Side-chain replacements in a nanobody against a DUF559 protein

The target was a DUF559 domain-containing protein from Actinomycetes.

Target sequence: MHVQARVVDERGVVLARVDFLFDQGVIGEFDGRVKYSSHLRPGETSADVVFREKLREDALREAGWIVIRWTWAVLAHPDRLIQRIRRALDEAHRQQRPSRLWVPAA

Starting nanobody, numbered sequentially along the chain: QVQLQESGGGLVQAGDSLRLSCTTSGSTSGIIGIGWFRQAPGEEREFGASIVSDGSTEYADSVKGRFTISRDNAKNTVYLQMNSLKAEDTAVYYCAAFVYDRGSGVGFAVYWGQGTQVTVSS

Folding the sequences together gives this model.
């Protein structure tokens, strides 16, 4: 598992910096990071941020990554999160995947 | 192999402030983040606030704007500043560490402190 890894495309262009990268093609993201209201760009609404984050997630999935999201609340029940991650890893292993490229955090 | 110890709980009046501390020891270099949780009598443990290694913070809606989480890495301590306390904030407060664990099948583990009681009287 790696934190703050950069997912790249086949040209080496960074698609996203992700919270957690689990080997074998799974990305873990803290759902509910305050990026919808506190990370507004000039002229951007909260709805614009939601759309931008959806496009980011779609790009990760198109690059062959399984994306799972959780909040800190699930850590009160860590076995549930572990089970979700293991199922996602099993699914990633079963897929005929495109290249899943990443580099360590800068 | 991470030990967590909460301190700073006590009995206060509604509207008061209180500062909790969570001190970590042991194999602390692998800590990804620290979270504060609370459990009121007869309820499930619920999330309050968290801080991850990059400094990012998150708050439950019920405490947002009243609680502030912060970190002093030199002291291996995470603080929870609780302002404008209400009777509904009465609970045992736990800190938890989300830690790299290379020996697990998923690469992480969660460690819990023993808890500190916060009681807010009206």
């Amino acid at each position: 598992m790696h934190v703050q890894a950069r997912v790249v495309d086949e040209r080496g262009v960074v698609l996203a910096r992700v919270d957690f990268l689990f080997d074998q093609g799974v990305i873990g993201e803290f759902d509910g990071r305050v990026k919808y209201s506190s990370h507004l760009r000039p002229g951007e609404t909260s709805a614009d941020v939601v759309f931008r984050e959806k496009l980011r997630e779609d790009a990760l999935r198109e690059a062959g990554w399984i994306v799972i999201r959780w909040t800190w609340a699930v850590l009160a029940h860590p076995d549930r999160l572990i089970q979700r991650i293991r199922r996602a890893l099993d699914e990633a292993h079963r897929q005929q995947r495109p290249s899943r490229l990443w580099v360590p955090a800068a | 192999q991470v030990q967590l110890q909460e301190s700073g709980g006590g009995l206060v009046q509604a509207g008061d402030s209180l500062r909790l501390s969570c001190t970590t020891s042991g194999s602390t270099s692998g800590i990804i983040g620290i979270g504060w949780f609370r459990q009121a009598p007869g309820e499930e443990r619920e999330f309050g606030a968290s801080i991850v290694s990059d400094g990012s913070t998150e708050y439950a809606d019920s405490v947002k704007g009243r609680f502030t989480i912060s970190r002093d890495n030199a002291k291996n301590t995470v603080y929870l500043q609780m302002n404008s306390l209400k009777a509904e904030d009465t609970a045992v407060y736990y800190c938890a560490a989300f830690v790299y664990d290379r020996g697990s099948g998923v690469g992480f583990a969660v460690y819990w402190g023993q808890g500190t009681q916060v009681t807010v009287s009206s």

Every structure here was predicted, and every effect on binding was a computational judgment of the modelled interface, not a measurement.

The first mutant carried I34->V in the binder's CDR1, and it ranked about level with the starting design. Isoleucine and valine both only grazed target W72, so the missing methyl group probably had little to do there. The starting design remained the baseline, the best design so far, on which each new mutant was built.

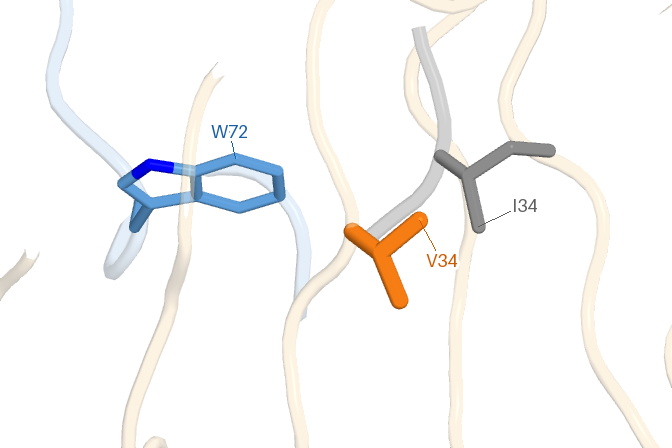
I34->V near target W72, with the old side chain in gray, the new one in orange and the target in blue. Dashes in these pictures mark polar contacts in a single prediction; the text goes by what most predictions agree on, which may be fewer bonds.

In CDR2, S50->D was predicted to be harmful. The serine had rested against target W72 and hydrogen-bonded to it. The aspartate mutant could not be placed reliably on the target, so a poor fit between its charge and the tryptophan was only a guess.

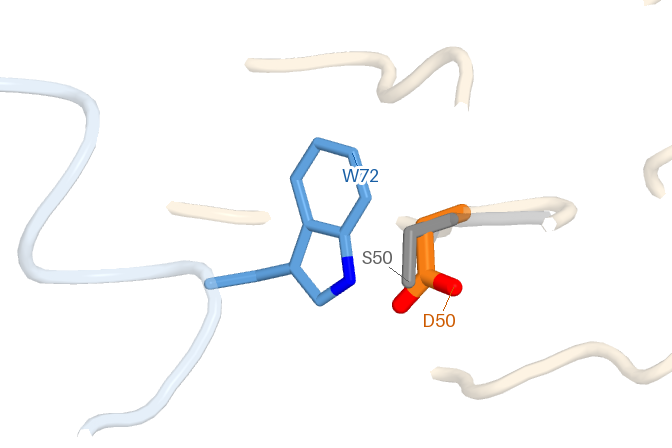
S50->D beside target W72.

Y100->L, in CDR3, was predicted to be harmless but brought no gain, and it was not kept. The tyrosine had touched target M1 and V3 and hydrogen-bonded to their backbone, whereas leucine retained only a contact with M1. Those hydrogen bonds were apparently dispensable.

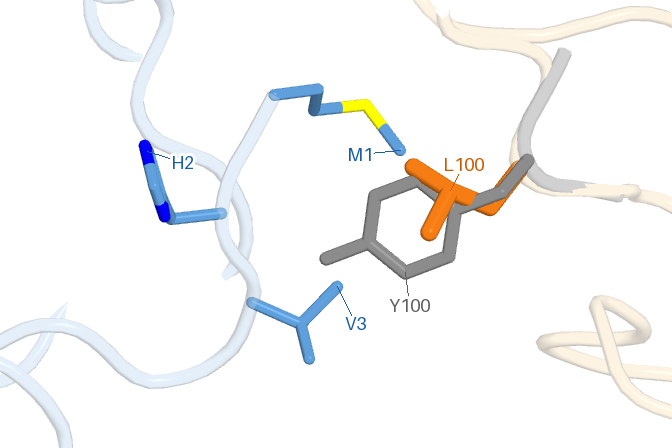
Y100->L with target M1, H2 and V3.

With V106->M, also in CDR3, computed binding went up. Valine had lain against I82 and R86 on a target helix, and the longer, flexible methionine reached I85, plausibly a better hydrophobic fit. Other shifts may have contributed: binder E44 met target H77 and binder Y100 gained a hydrogen bond to target Q4, while binder I32 left target F20. This mutant became the baseline.

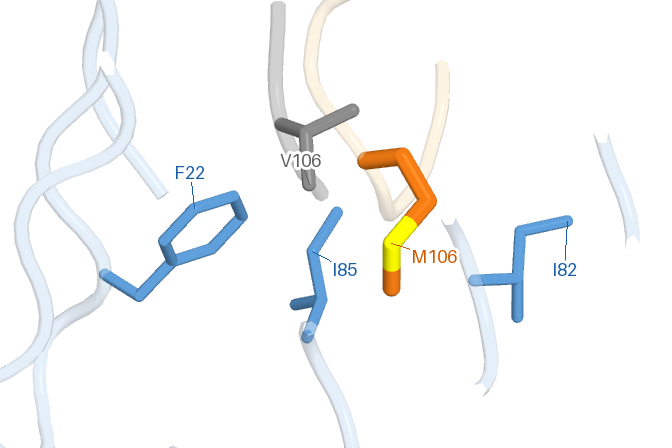
V106->M with target F22, I82 and I85, the old binder overlaid on the new pose.

At the same position, M106->P ranked worse. Proline touched target I82 instead of I85, and binder Y100 lost its hydrogen bond to target Q4. Binder K64 also came near target R33, bringing like charges together. A short, rigid residue may have both lacked the reach and altered the loop, and methionine stayed.

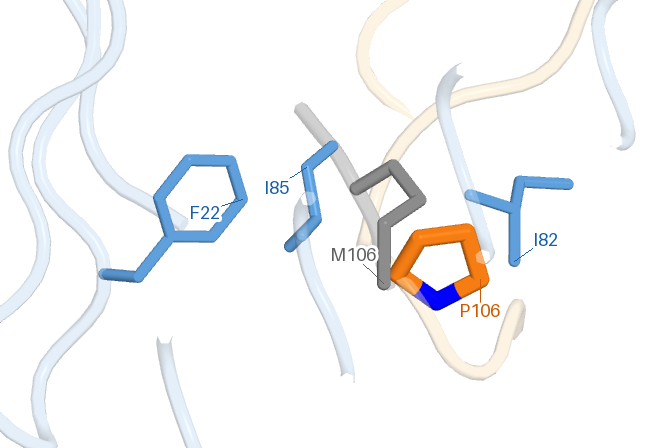
M106->P with target F22, I82 and I85.

S50->D was then tried on the baseline containing M106, and the calculation strongly disfavored it. Once again, a serine bonded to target W72 was replaced and no dependable pose emerged, leaving no new contacts to interpret.

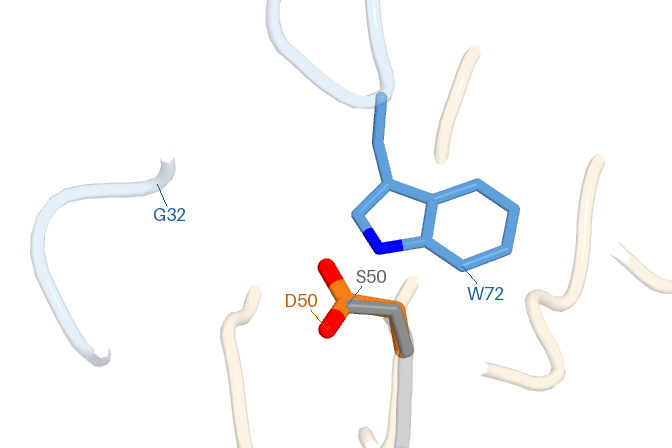
S50->D with target G32 and W72.

Further along CDR2, S56->T lowered computed binding. Serine had sat against target R33, which threonine only brushed. Binder V52 also lost touch with that arginine, and the salt bridge from binder E44 to target R80 disappeared. The added branch may have nudged the binder out of position.

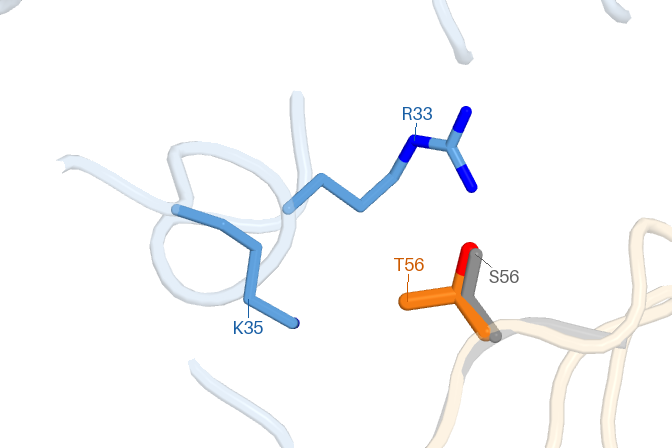
S56->T with target R33 and K35, the old binder overlaid on the new pose.

Back in CDR3, Y100->F ranked worse. In this baseline, tyrosine lay against target V3, Q4 and F20 and hydrogen-bonded to Q4 and D19. Phenylalanine, lacking the hydroxyl, made neither bond and settled against target M1 and V3. Lost polar contacts were a tempting explanation, although leucine had done without them on the earlier baseline.

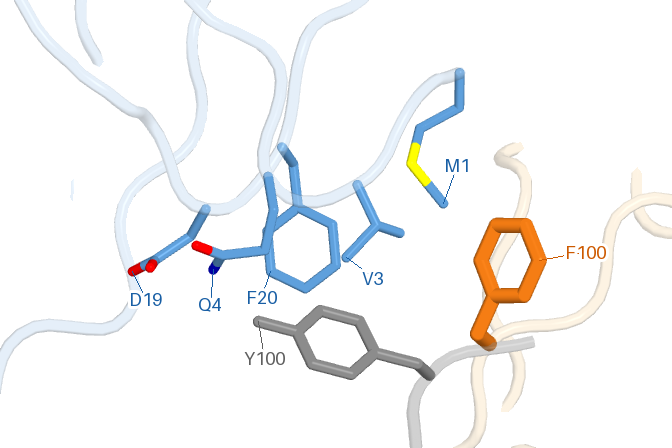
Y100->F with target M1, V3, Q4, D19 and F20.

The CDR2 replacement V52->L was disfavored by the calculation. Valine had contacted target R33 and W72, and leucine kept W72 but exchanged R33 for F30. Contacts around binder I32 rearranged, and binder E44 lost its hydrogen bond to target H77. Making room for the larger side chain seemed to cost interactions elsewhere.

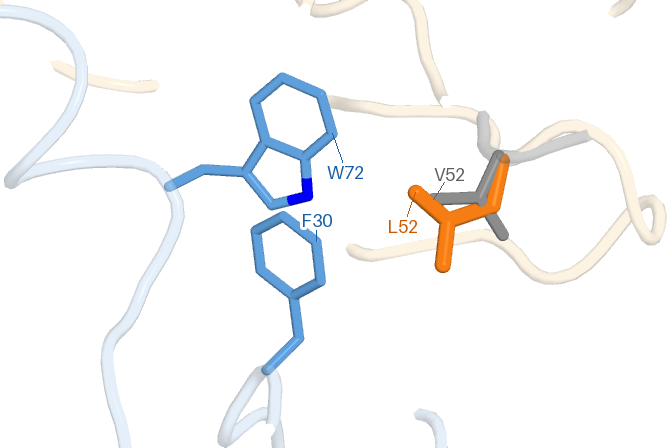
V52->L with target F30 and W72, the old binder overlaid on the new pose.

D101->Y, in CDR3, was predicted to be harmful. Neither residue made a lasting contact with the target. The salt bridge between binder E44 and target R80 was lost, but the local contacts did not explain the result.

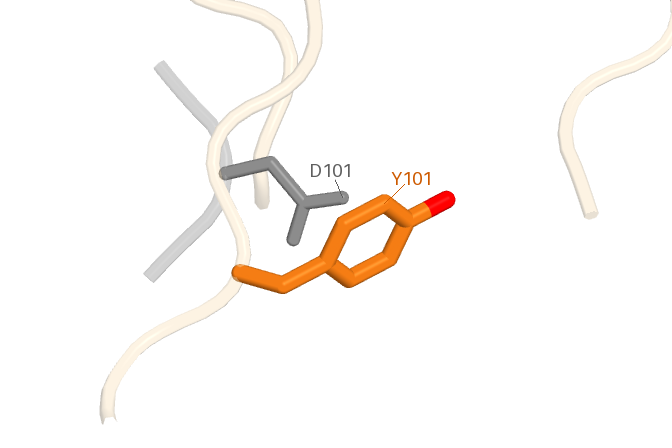
D101->Y, with no target residue near enough to draw.

Next door, Y100->K left computed binding about unchanged, and the baseline kept its tyrosine. Lysine touched only target V3, giving up the hydrogen bonds to Q4 and D19. New contacts from binder F37 to target L75 and from binder V110 to target P78 may have compensated. Losing those bonds was therefore unlikely to be the whole reason phenylalanine had fared worse.

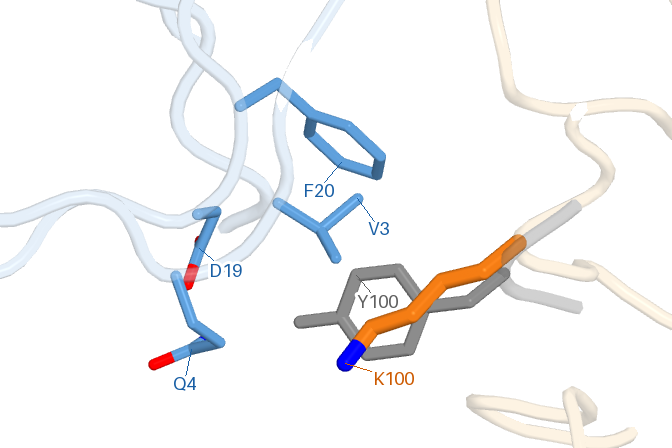
Y100->K with target V3, Q4, D19 and F20.

In CDR2, V52->D was predicted to be helpful. Valine's contacts with target R33 and W72 vanished, and aspartate had no stable partner in this model. The gains lay in the framework: binder F37 reached target L75, binder F47 reached target A73, and binder R45 formed a backbone hydrogen bond with target H77. A small polar residue may have let the framework seat more closely, though the explanation was indirect. D52 joined M106 in the baseline.

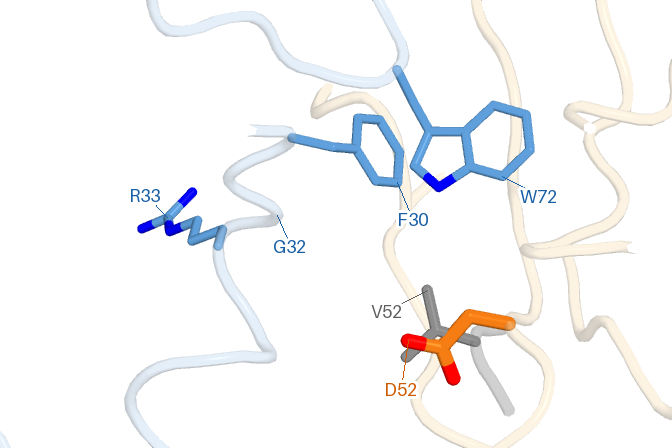
V52->D with target F30, G32, R33 and W72.

With S50->T in CDR2, computed binding went down sharply. Threonine still touched target W72 but, despite having a hydroxyl, did not make serine's hydrogen bond. Binder F37 also parted from target W72, and binder F98 from target W70. Even an extra methyl group seemed too much for this site.

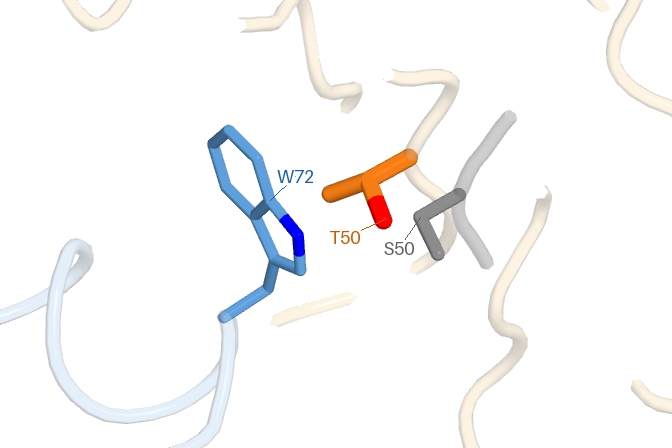
S50->T beside target W72.

S50->I ranked worse than the baseline. Isoleucine lay against target W72 but had no side-chain group that could hydrogen-bond to it. Binder F37 again lost that tryptophan, and binder F98 lost target F20 and F30. Added contacts from binder M106 and F108 apparently did not make up the difference.

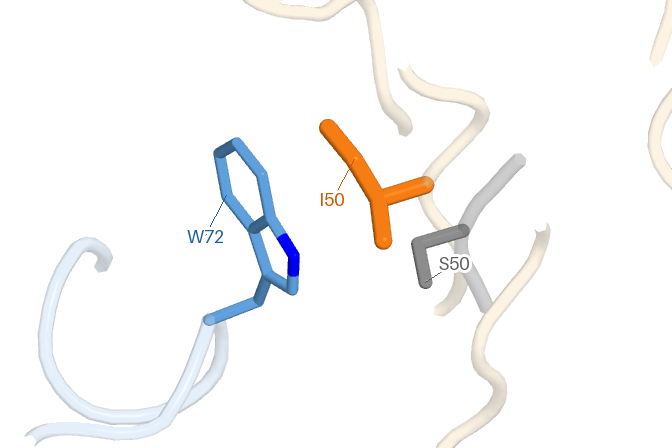
S50->I beside target W72.

In CDR1, I34->F was disfavored. The ring only skimmed target W72, as isoleucine had, while binder V110 lost contact with target P78. Together with the neutral valine mutant, this suggested a position that tolerated trimming better than added bulk.

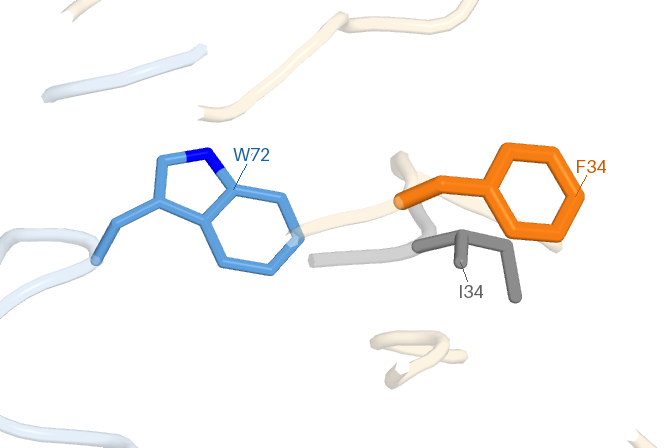
I34->F near target W72.

Nearby, I32->M was predicted to be harmful. Methionine kept isoleucine's contact with target F30 and added F20. However, binder R45 lost its backbone hydrogen bond to target H77, and binder M106 and V110 lost target I82 and P78, respectively. The local gain appeared to come at the expense of the wider fit.

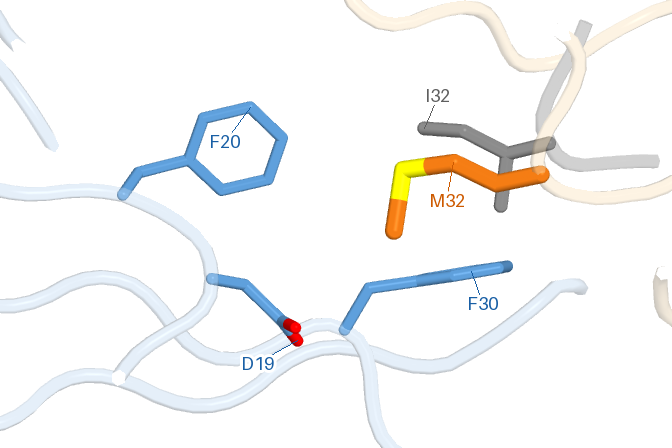
I32->M with target D19, F20 and F30.

The mutant with S50->L in CDR2 ranked far worse. Leucine touched target W72 without the hydrogen bond. As with isoleucine, binder F37 separated from target W72 and binder F98 from target F20 and F30, suggesting that bulk here disrupted the surrounding aromatic cluster.

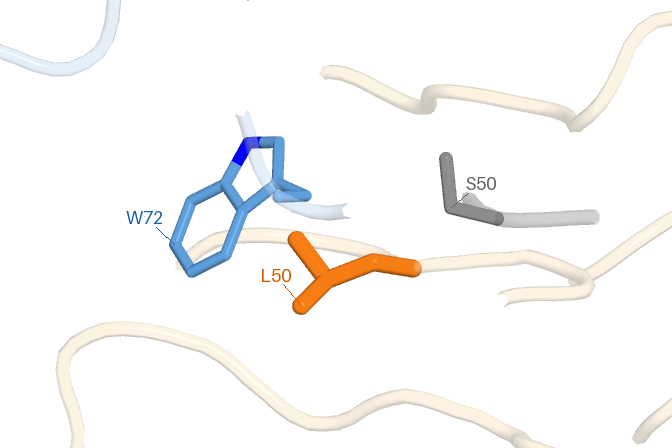
S50->L beside target W72.

F108->W, in CDR3, was favored by the calculation. Phenylalanine had nestled among target F20, W70, L81 and I85, and tryptophan kept all of these while extending to P78 and I82. Binder M106 also gained target F22, although binder Y100 lost its hydrogen bond to target Q4. The broader ring probably covered this hydrophobic patch more completely, and W108 entered the baseline.

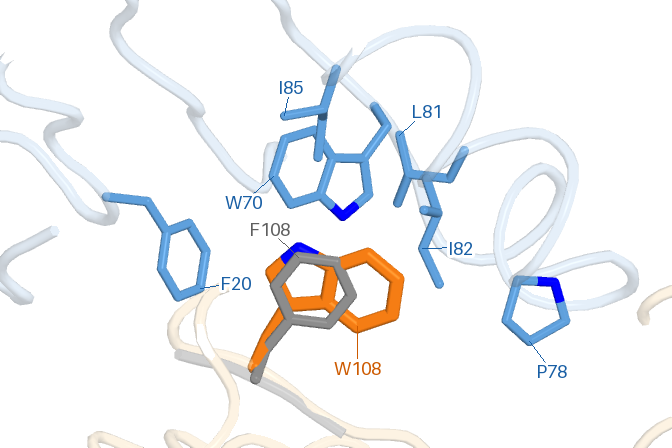
F108->W with target F20, W70, P78, L81, I82 and I85.

On that baseline, S50->V in CDR2 was predicted to be very harmful. Valine stayed against target W72 but could not hydrogen-bond to it. Binder D52, which by now had its own hydrogen bond to that tryptophan, lost it too. Binder F37 and F98 lost target W72 and W70, respectively, much as they had with the similarly shaped threonine.

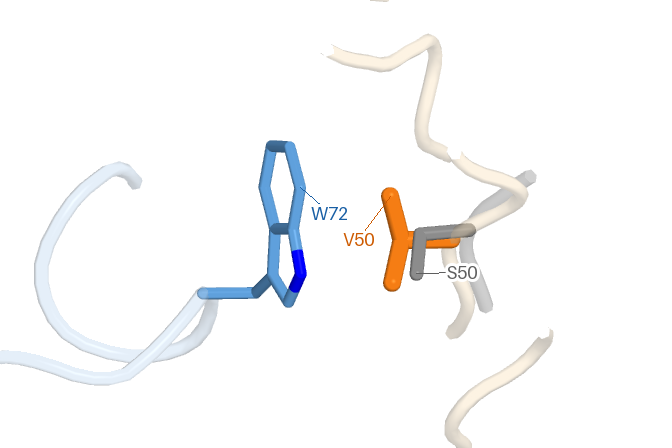
S50->V beside target W72.

The best design overall combined V52->D, V106->M and F108->W. It ranked far better than the starting nanobody, and its interface was predicted with confidence.

Final sequence: QVQLQESGGGLVQAGDSLRLSCTTSGSTSGIIGIGWFRQAPGEEREFGASIDSDGSTEYADSVKGRFTISRDNAKNTVYLQMNSLKAEDTAVYYCAAFVYDRGSGMGWAVYWGQGTQVTVSS

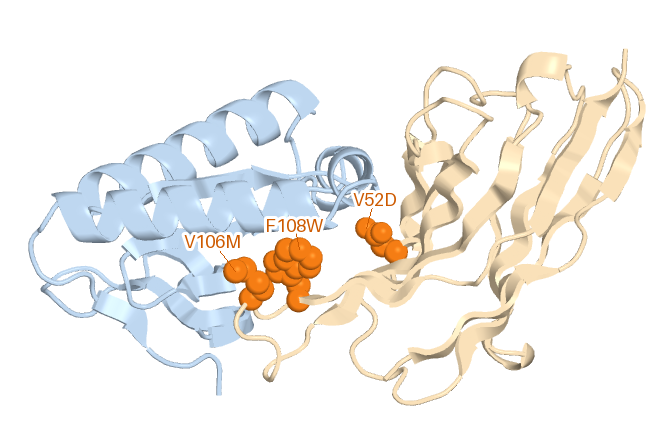
The final complex, with the target in pale blue, the binder in pale orange and the side chains that differ from the start as orange spheres.

So what did this target want from a binder? The predictions favored large nonpolar side chains over its hydrophobic face. Binder W108 covered target F20, W70 and the helix from P78 to I85, with a flexible methionine at binder position 106 reaching target F22, I82 and I85. Binder F98, F37 and F47 surrounded target W72, while binder E44 and R45 supplied polar contacts around target H77 and R80. These residues were never replaced, so their roles rested on the models alone.

Beside target W72, the predictions favored small polar residues: aspartate at binder position 52 and, above all, serine at 50, where aspartate, threonine, valine, isoleucine and leucine all ranked worse. Binder position 100 was more forgiving, accepting leucine or lysine in place of tyrosine, though not phenylalanine. The predictions argued against proline at binder position 106 and against the bulkier residues tried at 32, 34, 52, 56 and 101. Added size was favored only where CDR3 met the target's hydrophobic helix.